A glutamate sits beside a stretch of greasy side chains on tRNA (guanine-N(1)-)-methyltransferase from Alphaproteobacteria, the target of this 70-residue minibinder. Every structure here is computed, and the effect of each swap is inferred from a prediction rather than measured.

Target sequence: MVLKPDVLARAIDHASENDSRPRLLMSPRGKPLTQKRVRELANGSGIIIVCGRFEGVDQRVIDGRDLEEVSIGDYILSGGEPAALILLDAIVRILPGVMGNDLSGLHESFEGGLLEHPHYTRPQIWEDREIPAILTSGNHAAIAKWQREQAEQLTRERRPDLLGKKAEK

Starting binder: QHDPFEVRTIFVDPEAGTFVEDDPSAAANATYVIRVDPFPEGSTDEERRAATLEMMRRVRATIRKKREAQ

A model of the two together, with the target as the first chain:
């Protein structure tokens, strides 16, 4: 079942209130959501999110209202609503004053173009697996170097598309 | 008028050919249009946190309500 384009277009116009904020359509055909795009949206003047149905949104509405199609991954969801939650969660995490002071010291994946390095907690040995000795050495420069090398290695192994990638163009 | 980062959910009713704002009874087969506004200048960290928590609560409740109507 396809929603009539005139009704949806009027709803988008109503929600927009004549401003030019980004209008996003959650869609598996969309450009993959990136941390860069999340930052742009979080710093902007607000957004409109259209959550489509299983049957999709009429292309003439997409074109006629300049909807930006956004994907949260290469899979199909029951509808656009879960994707909208993911987008909103990603945005609110980086807004000033929302997550408190814990964000000020964190090095998050995708902010520097690399996956995070491995993390270890207690105990020193678990199931005959020991925390890498470098991490307990007290040598902060060596630890930082090791962490960077691990992040580079993990990125090469799991997400080579992030290496040498031209940002969003 | 509404608070910053307030979600206004517009339910588009394909059968009636109309839309209504913030009426969850229309949720079962609706397409949603969600408007999100930025924090106003001068808002405090406490205000921003509270508005964000409320925004996320309303969006989750909308999704839950749609599932229950099925």
């Amino acid at each position: 079942m396809v929603l009539k384009p005139d009704v949806l277009a009027r709803a988008i116009d109503h929600a927009s209130e004549n401003d030019s904020r980004p209008r996003l359509l959650m869609s598996p055909r969309g450009k993959p959501l990136t941390q860069k795009r999340v930052r742009e949206l979080a710093n902007g003047s607000g957004i409109i999110i259209v959550c489509g149905r299983f049957e999709g949104v009429d292309q003439r509405v997409i074109d006629g209202r300049d909807l930006e199609e956004v994907s949260i991954g290469d899979y199909i969801l029951s509808g656009g609503e879960p994707a909208a939650l993911i987008l909103l969660d990603a945005i609110v995490r980086i807004l000033p004053g929302v997550m408190g002071n814990d964000l000020s010291g964190l090095h998050e994946s995708f902010e520097g173009g690399l996956l995070e390095h491995p993390h270890y907690t207690r105990p020193q040995i678990w199931e005959d697996r020991e925390i890498p000795a470098i991490l307990t050495s007290g040598n902060h420069a060596a630890i930082a170097k090791w962490q960077r090398e691990q992040a580079e290695q993990l990125t090469r192994e799991r997400r080579p598309d992030l290496l040498g990638k031209k940002a969003e163009k | 008028q509404h608070d910053p980062f307030e979600v206004r959910t517009i339910f588009v009713d394909p059968e009636a050919g109309t839309f209504v704002e913030d009426d969850p009874s229309a949720a079962a087969n609706a397409t949603y249009v969600i408007r999100v506004d930025p924090f106003p200048e001068g808002s405090t960290d406490e205000e921003r946190r509270a508005a964000t928590l409320e925004m996320m609560r309303r969006v989750r409740a909308t999704i839950r309500k749609k599932r229950e109507a099925q």

That glutamate is the target's E81. In the starting model, the binder's third strand pairs with the target strand running from I47 to C51. Its first two strands cover the target helix bearing A11 and H14, and its second helix lies along the target's L85, L88 and V92. All swaps are in the binder.

## G17D/V33I

Is the G17D/V33I variant predicted to bind worse than the running best, here the starting design? No, it is better, and both swaps carry forward. In the second strand, D17 adds a salt bridge to target K4 and a backbone hydrogen bond to target R10, where glycine made little contact. In the third, the larger I33 reaches target A11 as well as I12. Either swap could explain the gain.

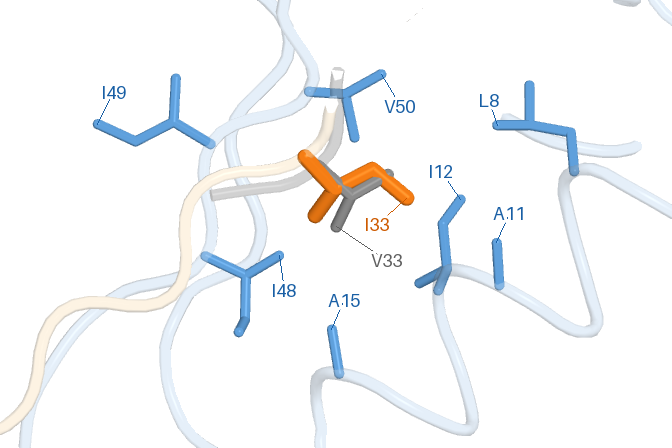
V33I near target A11 and I12, with the old side chain gray, the new one orange and target residues blue. Throughout, dashed lines are the polar contacts of just the one model drawn; the text goes by what most predictions agree on, which may be fewer bonds.

## E15D/V36I

How does E15D/V36I alter modelled recognition of the target? It is essentially unchanged, so neither swap stays. Loop position 15 only grazes target K4 with either acid. I36 keeps the strand pairing with target I47 and also reaches L88, to no evident benefit.

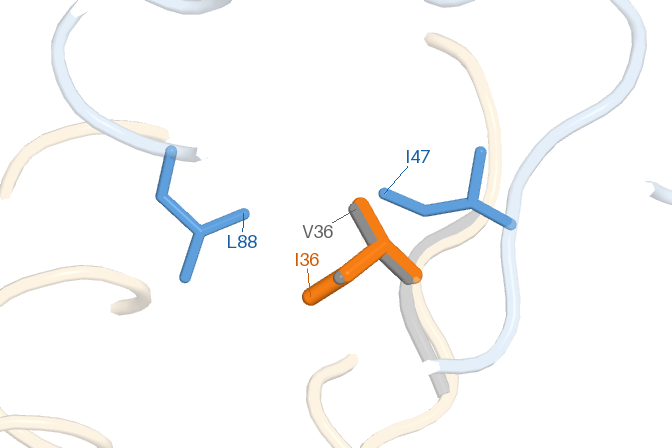
V36I with target I47 and L88.

## T52V

Better, worse or a tie: where does the prediction put T52V? A tie, and threonine stays. These similarly shaped side chains both rest against target V92 and V98, suggesting that the hydroxyl matters little at this helix position.

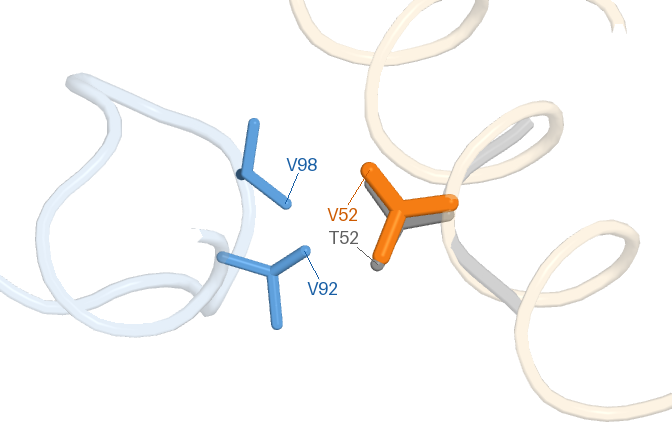
T52V with target V92 and V98.

## I34K/I63N

Is I34K/I63N expected to bind worse than the running best? Yes, and the model cannot place it reliably. I34 pairs with target I49 and packs against C51, while I63 in the helix lies on target E81 and L85. Making both polar probably undermines that packing, though their shares are unknown.

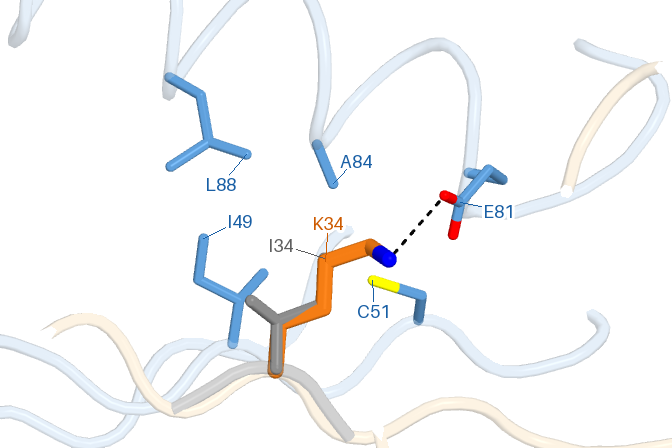
I34K with target I49, C51 and L88.

## R48Y

What does R48Y do to predicted recognition? It worsens, leaving no dependable pose. From the helix, R48 donates a hydrogen bond to the backbone of target P96. Arginine's long, flexible reach may suit that loop in a way a rigid ring cannot.

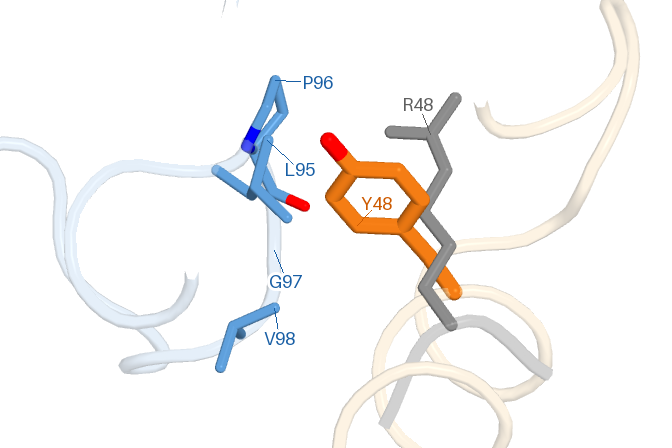
R48Y beside the target loop from L95 to V98.

## R35A/R60H

Does R35A/R60H come out better, worse or tied in the model? Worse. The strand's R35 forms salt bridges with target E17 and D19 and hydrogen bonds to the backbone of A15 and S16. Alanine gives these up with little in return. H60 still touches target L85, so R35A is the likelier cause.

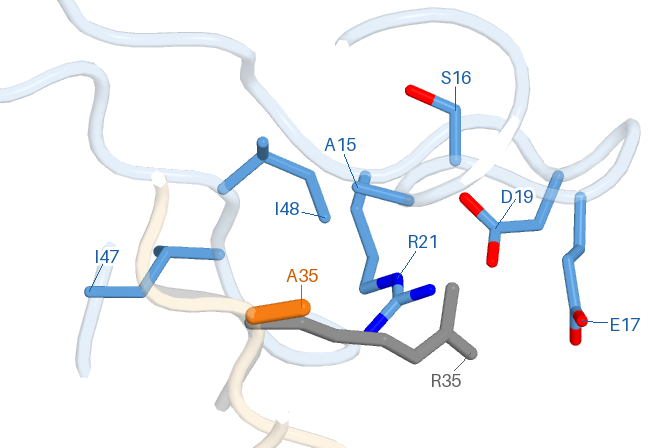
R35A with target A15, S16, E17 and D19.

## I34L

Is I34L a weaker predicted binder than the running best? No, it is equivalent, and isoleucine stays. Leucine preserves the pairing with target I49 and packs on both I49 and C51. Either hydrophobic shape seems to fit.

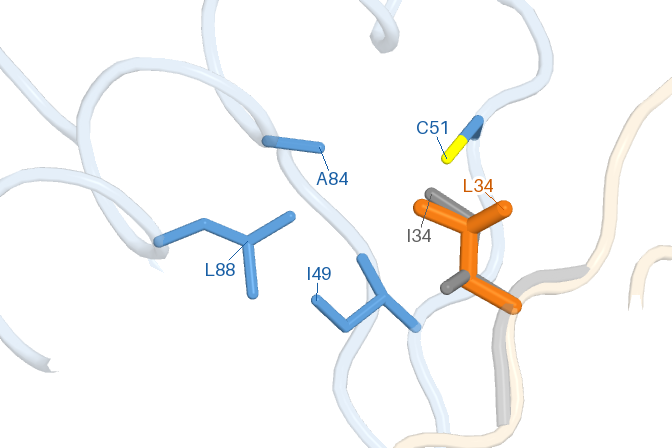
I34L with target I49 and C51.

## I33V/R49N

How does I33V/R49N affect computed recognition? It worsens. Valine loosens the packing on target A11 and I12, and the short N49 loses the hydrogen bond from the binder's helix to the backbone of target G97. Either loss could matter.

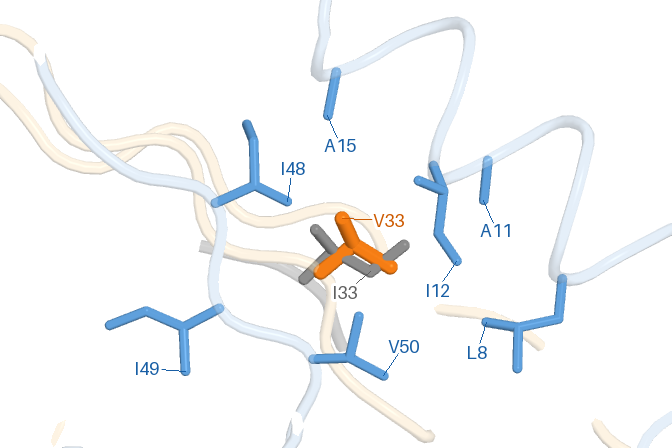
I33V with target A11, I12 and V50.

## E15Q/R49K

Is the forecast for E15Q/R49K better, worse or a tie? A tie, so it is set aside. Q15 makes no lasting contact, and K49 also loses the bond to target G97. That bond looks dispensable, which suggests the previous variant suffered from its smaller residue 33 or from losing length or charge at 49.

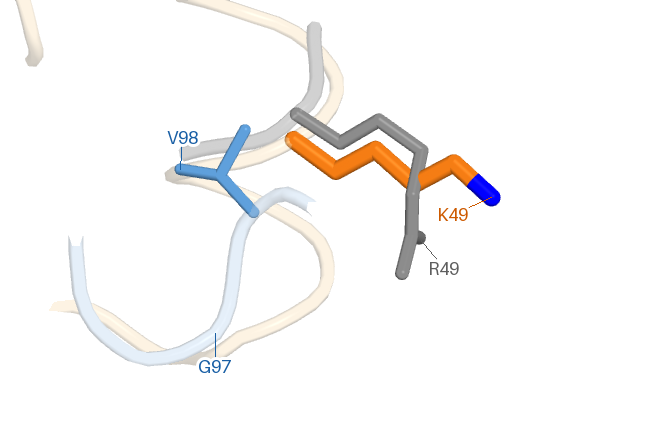
R49K with target G97 and V98.

## I34E/F39N

Does the model expect I34E/F39N to bind worse than the running best? Yes. E34 loses both the pairing with target I49 and the packing on C51. In the binder's loop, N39 gives up phenylalanine's hold on target L95 and V98. Polar groups probably suit these greasy surfaces poorly, although neither swap is tested alone.

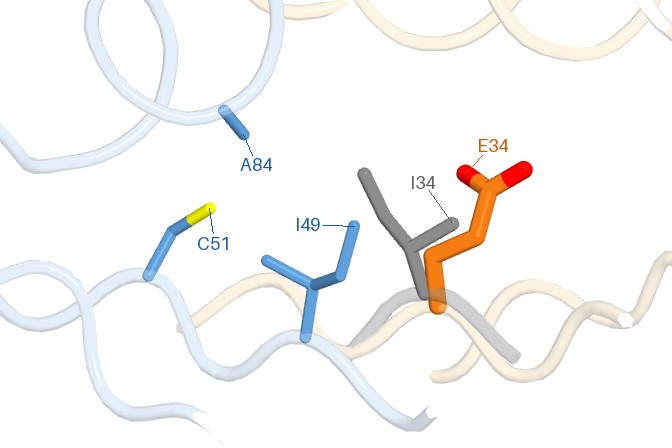
I34E with target I49, C51 and A84.

## H2R/F19Y

How does predicted recognition respond to H2R/F19Y? It hardly moves, and neither swap is kept. Position 2 has no stable contact before or after. Y19 retains the second strand's packing on target R10, A11 and H14 and adds V7, so either ring appears to serve.

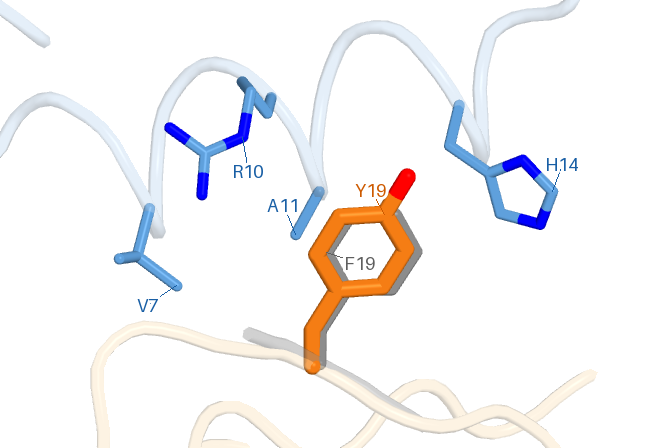
F19Y with target V7, R10, A11 and H14.

## T18D/R48Y

Would the model call T18D/R48Y better, worse or a tie? Worse. D18 gains a salt bridge from the second strand to target R10, but Y48 only brushes target P96 and loses the hydrogen bond. Since R48Y is worse alone, the new bridge apparently cannot make up for it.

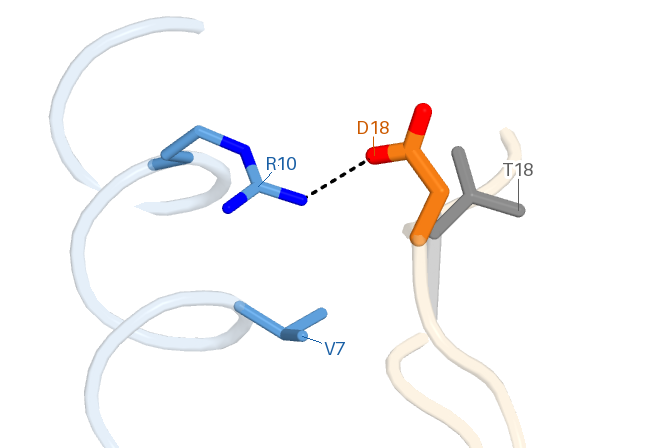
T18D with target V7 and R10.

## T18F/R48A

Is T18F/R48A predicted to bind worse than the running best? Yes, far worse, with no trustworthy pose. Alanine cannot supply the bond to target P96, and a bulky ring replaces a threonine that scarcely meets target V7 and R10. The result fits a need for R48, but F18 may contribute.

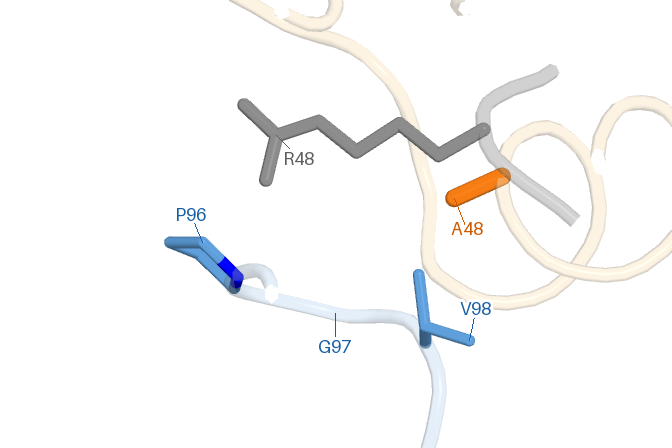
R48A with target P96, G97 and V98.

## R35Y

How does R35Y change recognition in the model? It improves greatly, and this becomes the running best. The pose shifts. Y35 leaves arginine's partners, target E17 and D19, to pack on target C51 and E81 and hydrogen bond to E81. It also pairs with target I49, as I34 did before, suggesting that the strand slides by one residue.

Elsewhere, binder D17 trades its salt bridge with target K4 for one with R10. The gain probably reflects the whole new fit, which the contacts of the old pose do not foretell.

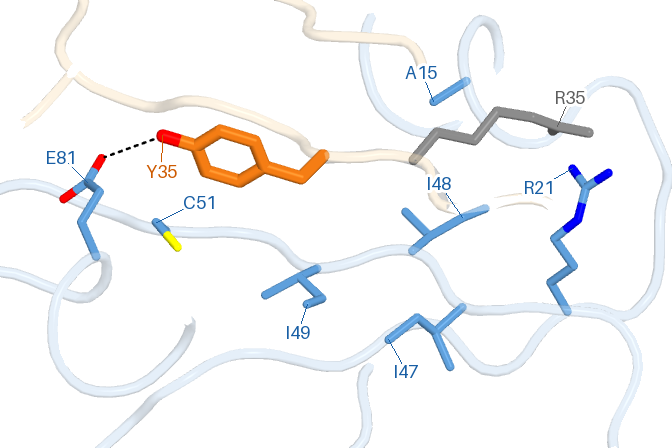
R35Y with target E81, C51, I49 and A15.

## R8V/D17P

Where does R8V/D17P land in the prediction: better, worse or tied? Far worse, and its pose is uncertain. In the first strand, R8 bonds to the backbone of target H14 and A15 and forms a salt bridge with target E17. Binder D17 bridges to target R10. Both anchors go together, and proline may also distort the strand.

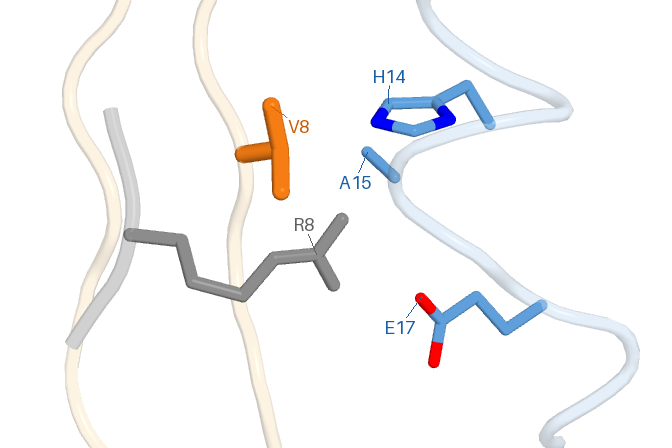
R8V, with the variant laid onto the earlier design's pose, near target H14, A15 and E17.

## V36H/R49H

Is V36H/R49H worse than the running best in expected binding? Yes. In the shifted pose, V36 packs on target A15 and I48, and histidine abandons them for G46 and the backbone of R21. H49 still packs on target V92 and L95 but loses arginine's hydrogen bond to the L95 backbone. Both changes plausibly cost something.

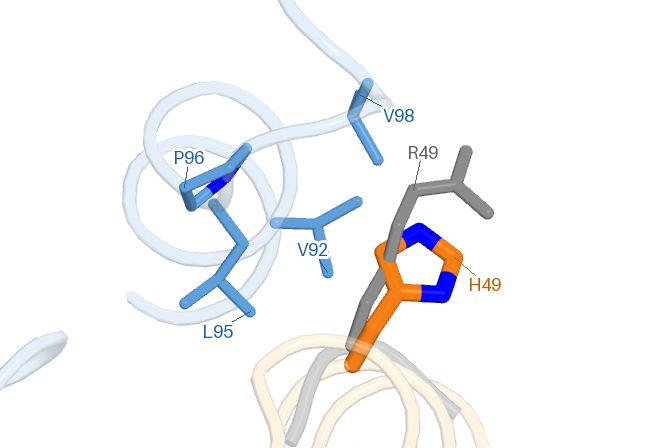
R49H with target V92, L95 and P96.

## D37L/K66R

What happens to modelled recognition with D37L/K66R? It improves, and both swaps carry forward. L37 keeps the backbone pairing with target I47 and adds hydrophobic packing against it. In the helix, R66 keeps the salt bridge to target E81 and packs on target R53 despite their like charges. The credit cannot be divided.

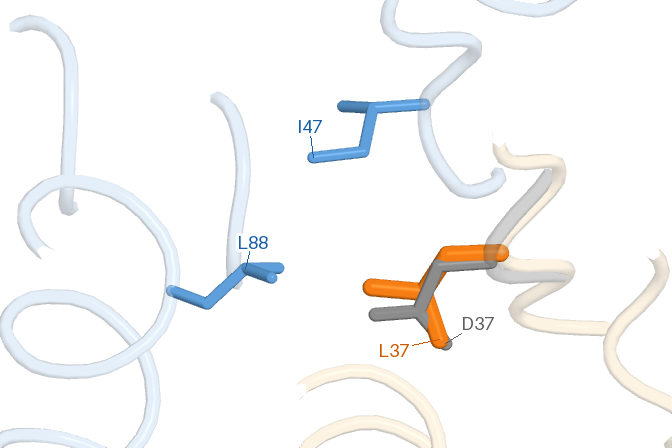
D37L with target I47 and L88.

## Y35F/V59A

Is Y35F/V59A computed to be better, worse or a tie? A tie, so the running best stands. F35 loses the hydrogen bond to target E81 but keeps the pairing and packing and adds target A84. The helix's A59 touches target L85 but no longer E81. The ring at 35 therefore seems to matter more than its hydroxyl.

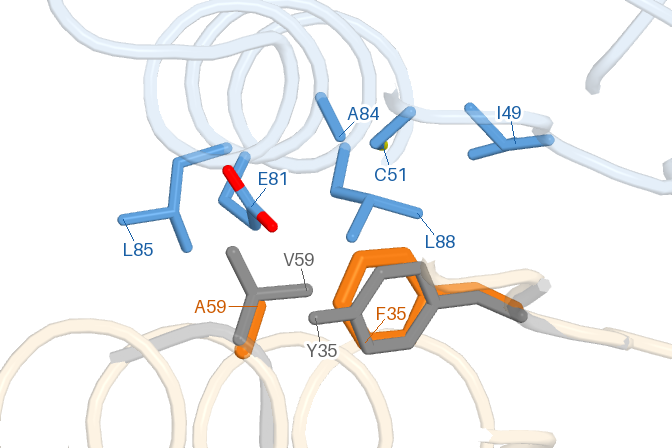
Y35F/V59A with target C51, E81, A84 and L85.

## What the predictions favor

The best design carries G17D/V33I/R35Y/D37L/K66R. It is predicted to bind far better than the start, with a confidently modelled interface.

Final binder: QHDPFEVRTIFVDPEADTFVEDDPSAAANATYIIYVLPFPEGSTDEERRAATLEMMRRVRATIRKRREAQ

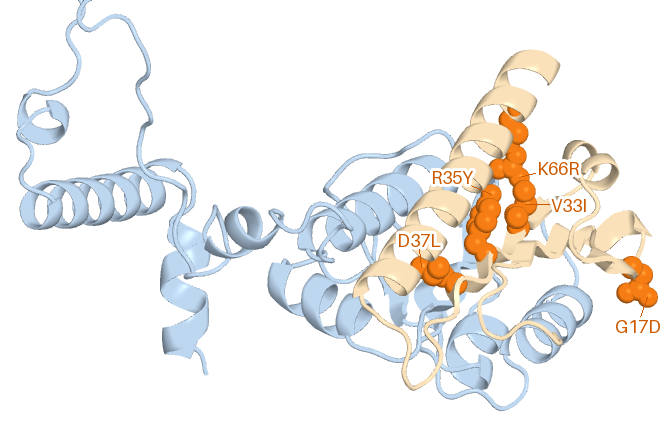
The whole final complex, with the target pale blue, the binder pale orange and side chains that differ from the start as orange spheres.

The predictions favor a hydrophobic binder strand whose positions 33, 35 and 37 pair with target C51, I49 and I47. The clearest preference is an aromatic ring at 35, against target C51 and E81. Aliphatic side chains at 34 and 36 cover target A11, I12, A15 and I48, and leucine suits 37. Binder F19 rests on the target's H14 helix, while the binder's helix lays mostly nonpolar side chains along target L85, L88 and V92.

Around this core, the model favors long basic side chains at 48 and 49 reaching the target backbone, and at 66 beside target E81. It also favors keeping binder R8 and D17, opposite target E17 and R10. The things to avoid, judged mostly from paired swaps, are charge at 34, polar residues at 36, 39 or 63, alanine at 35, proline at 17 and replacing R48.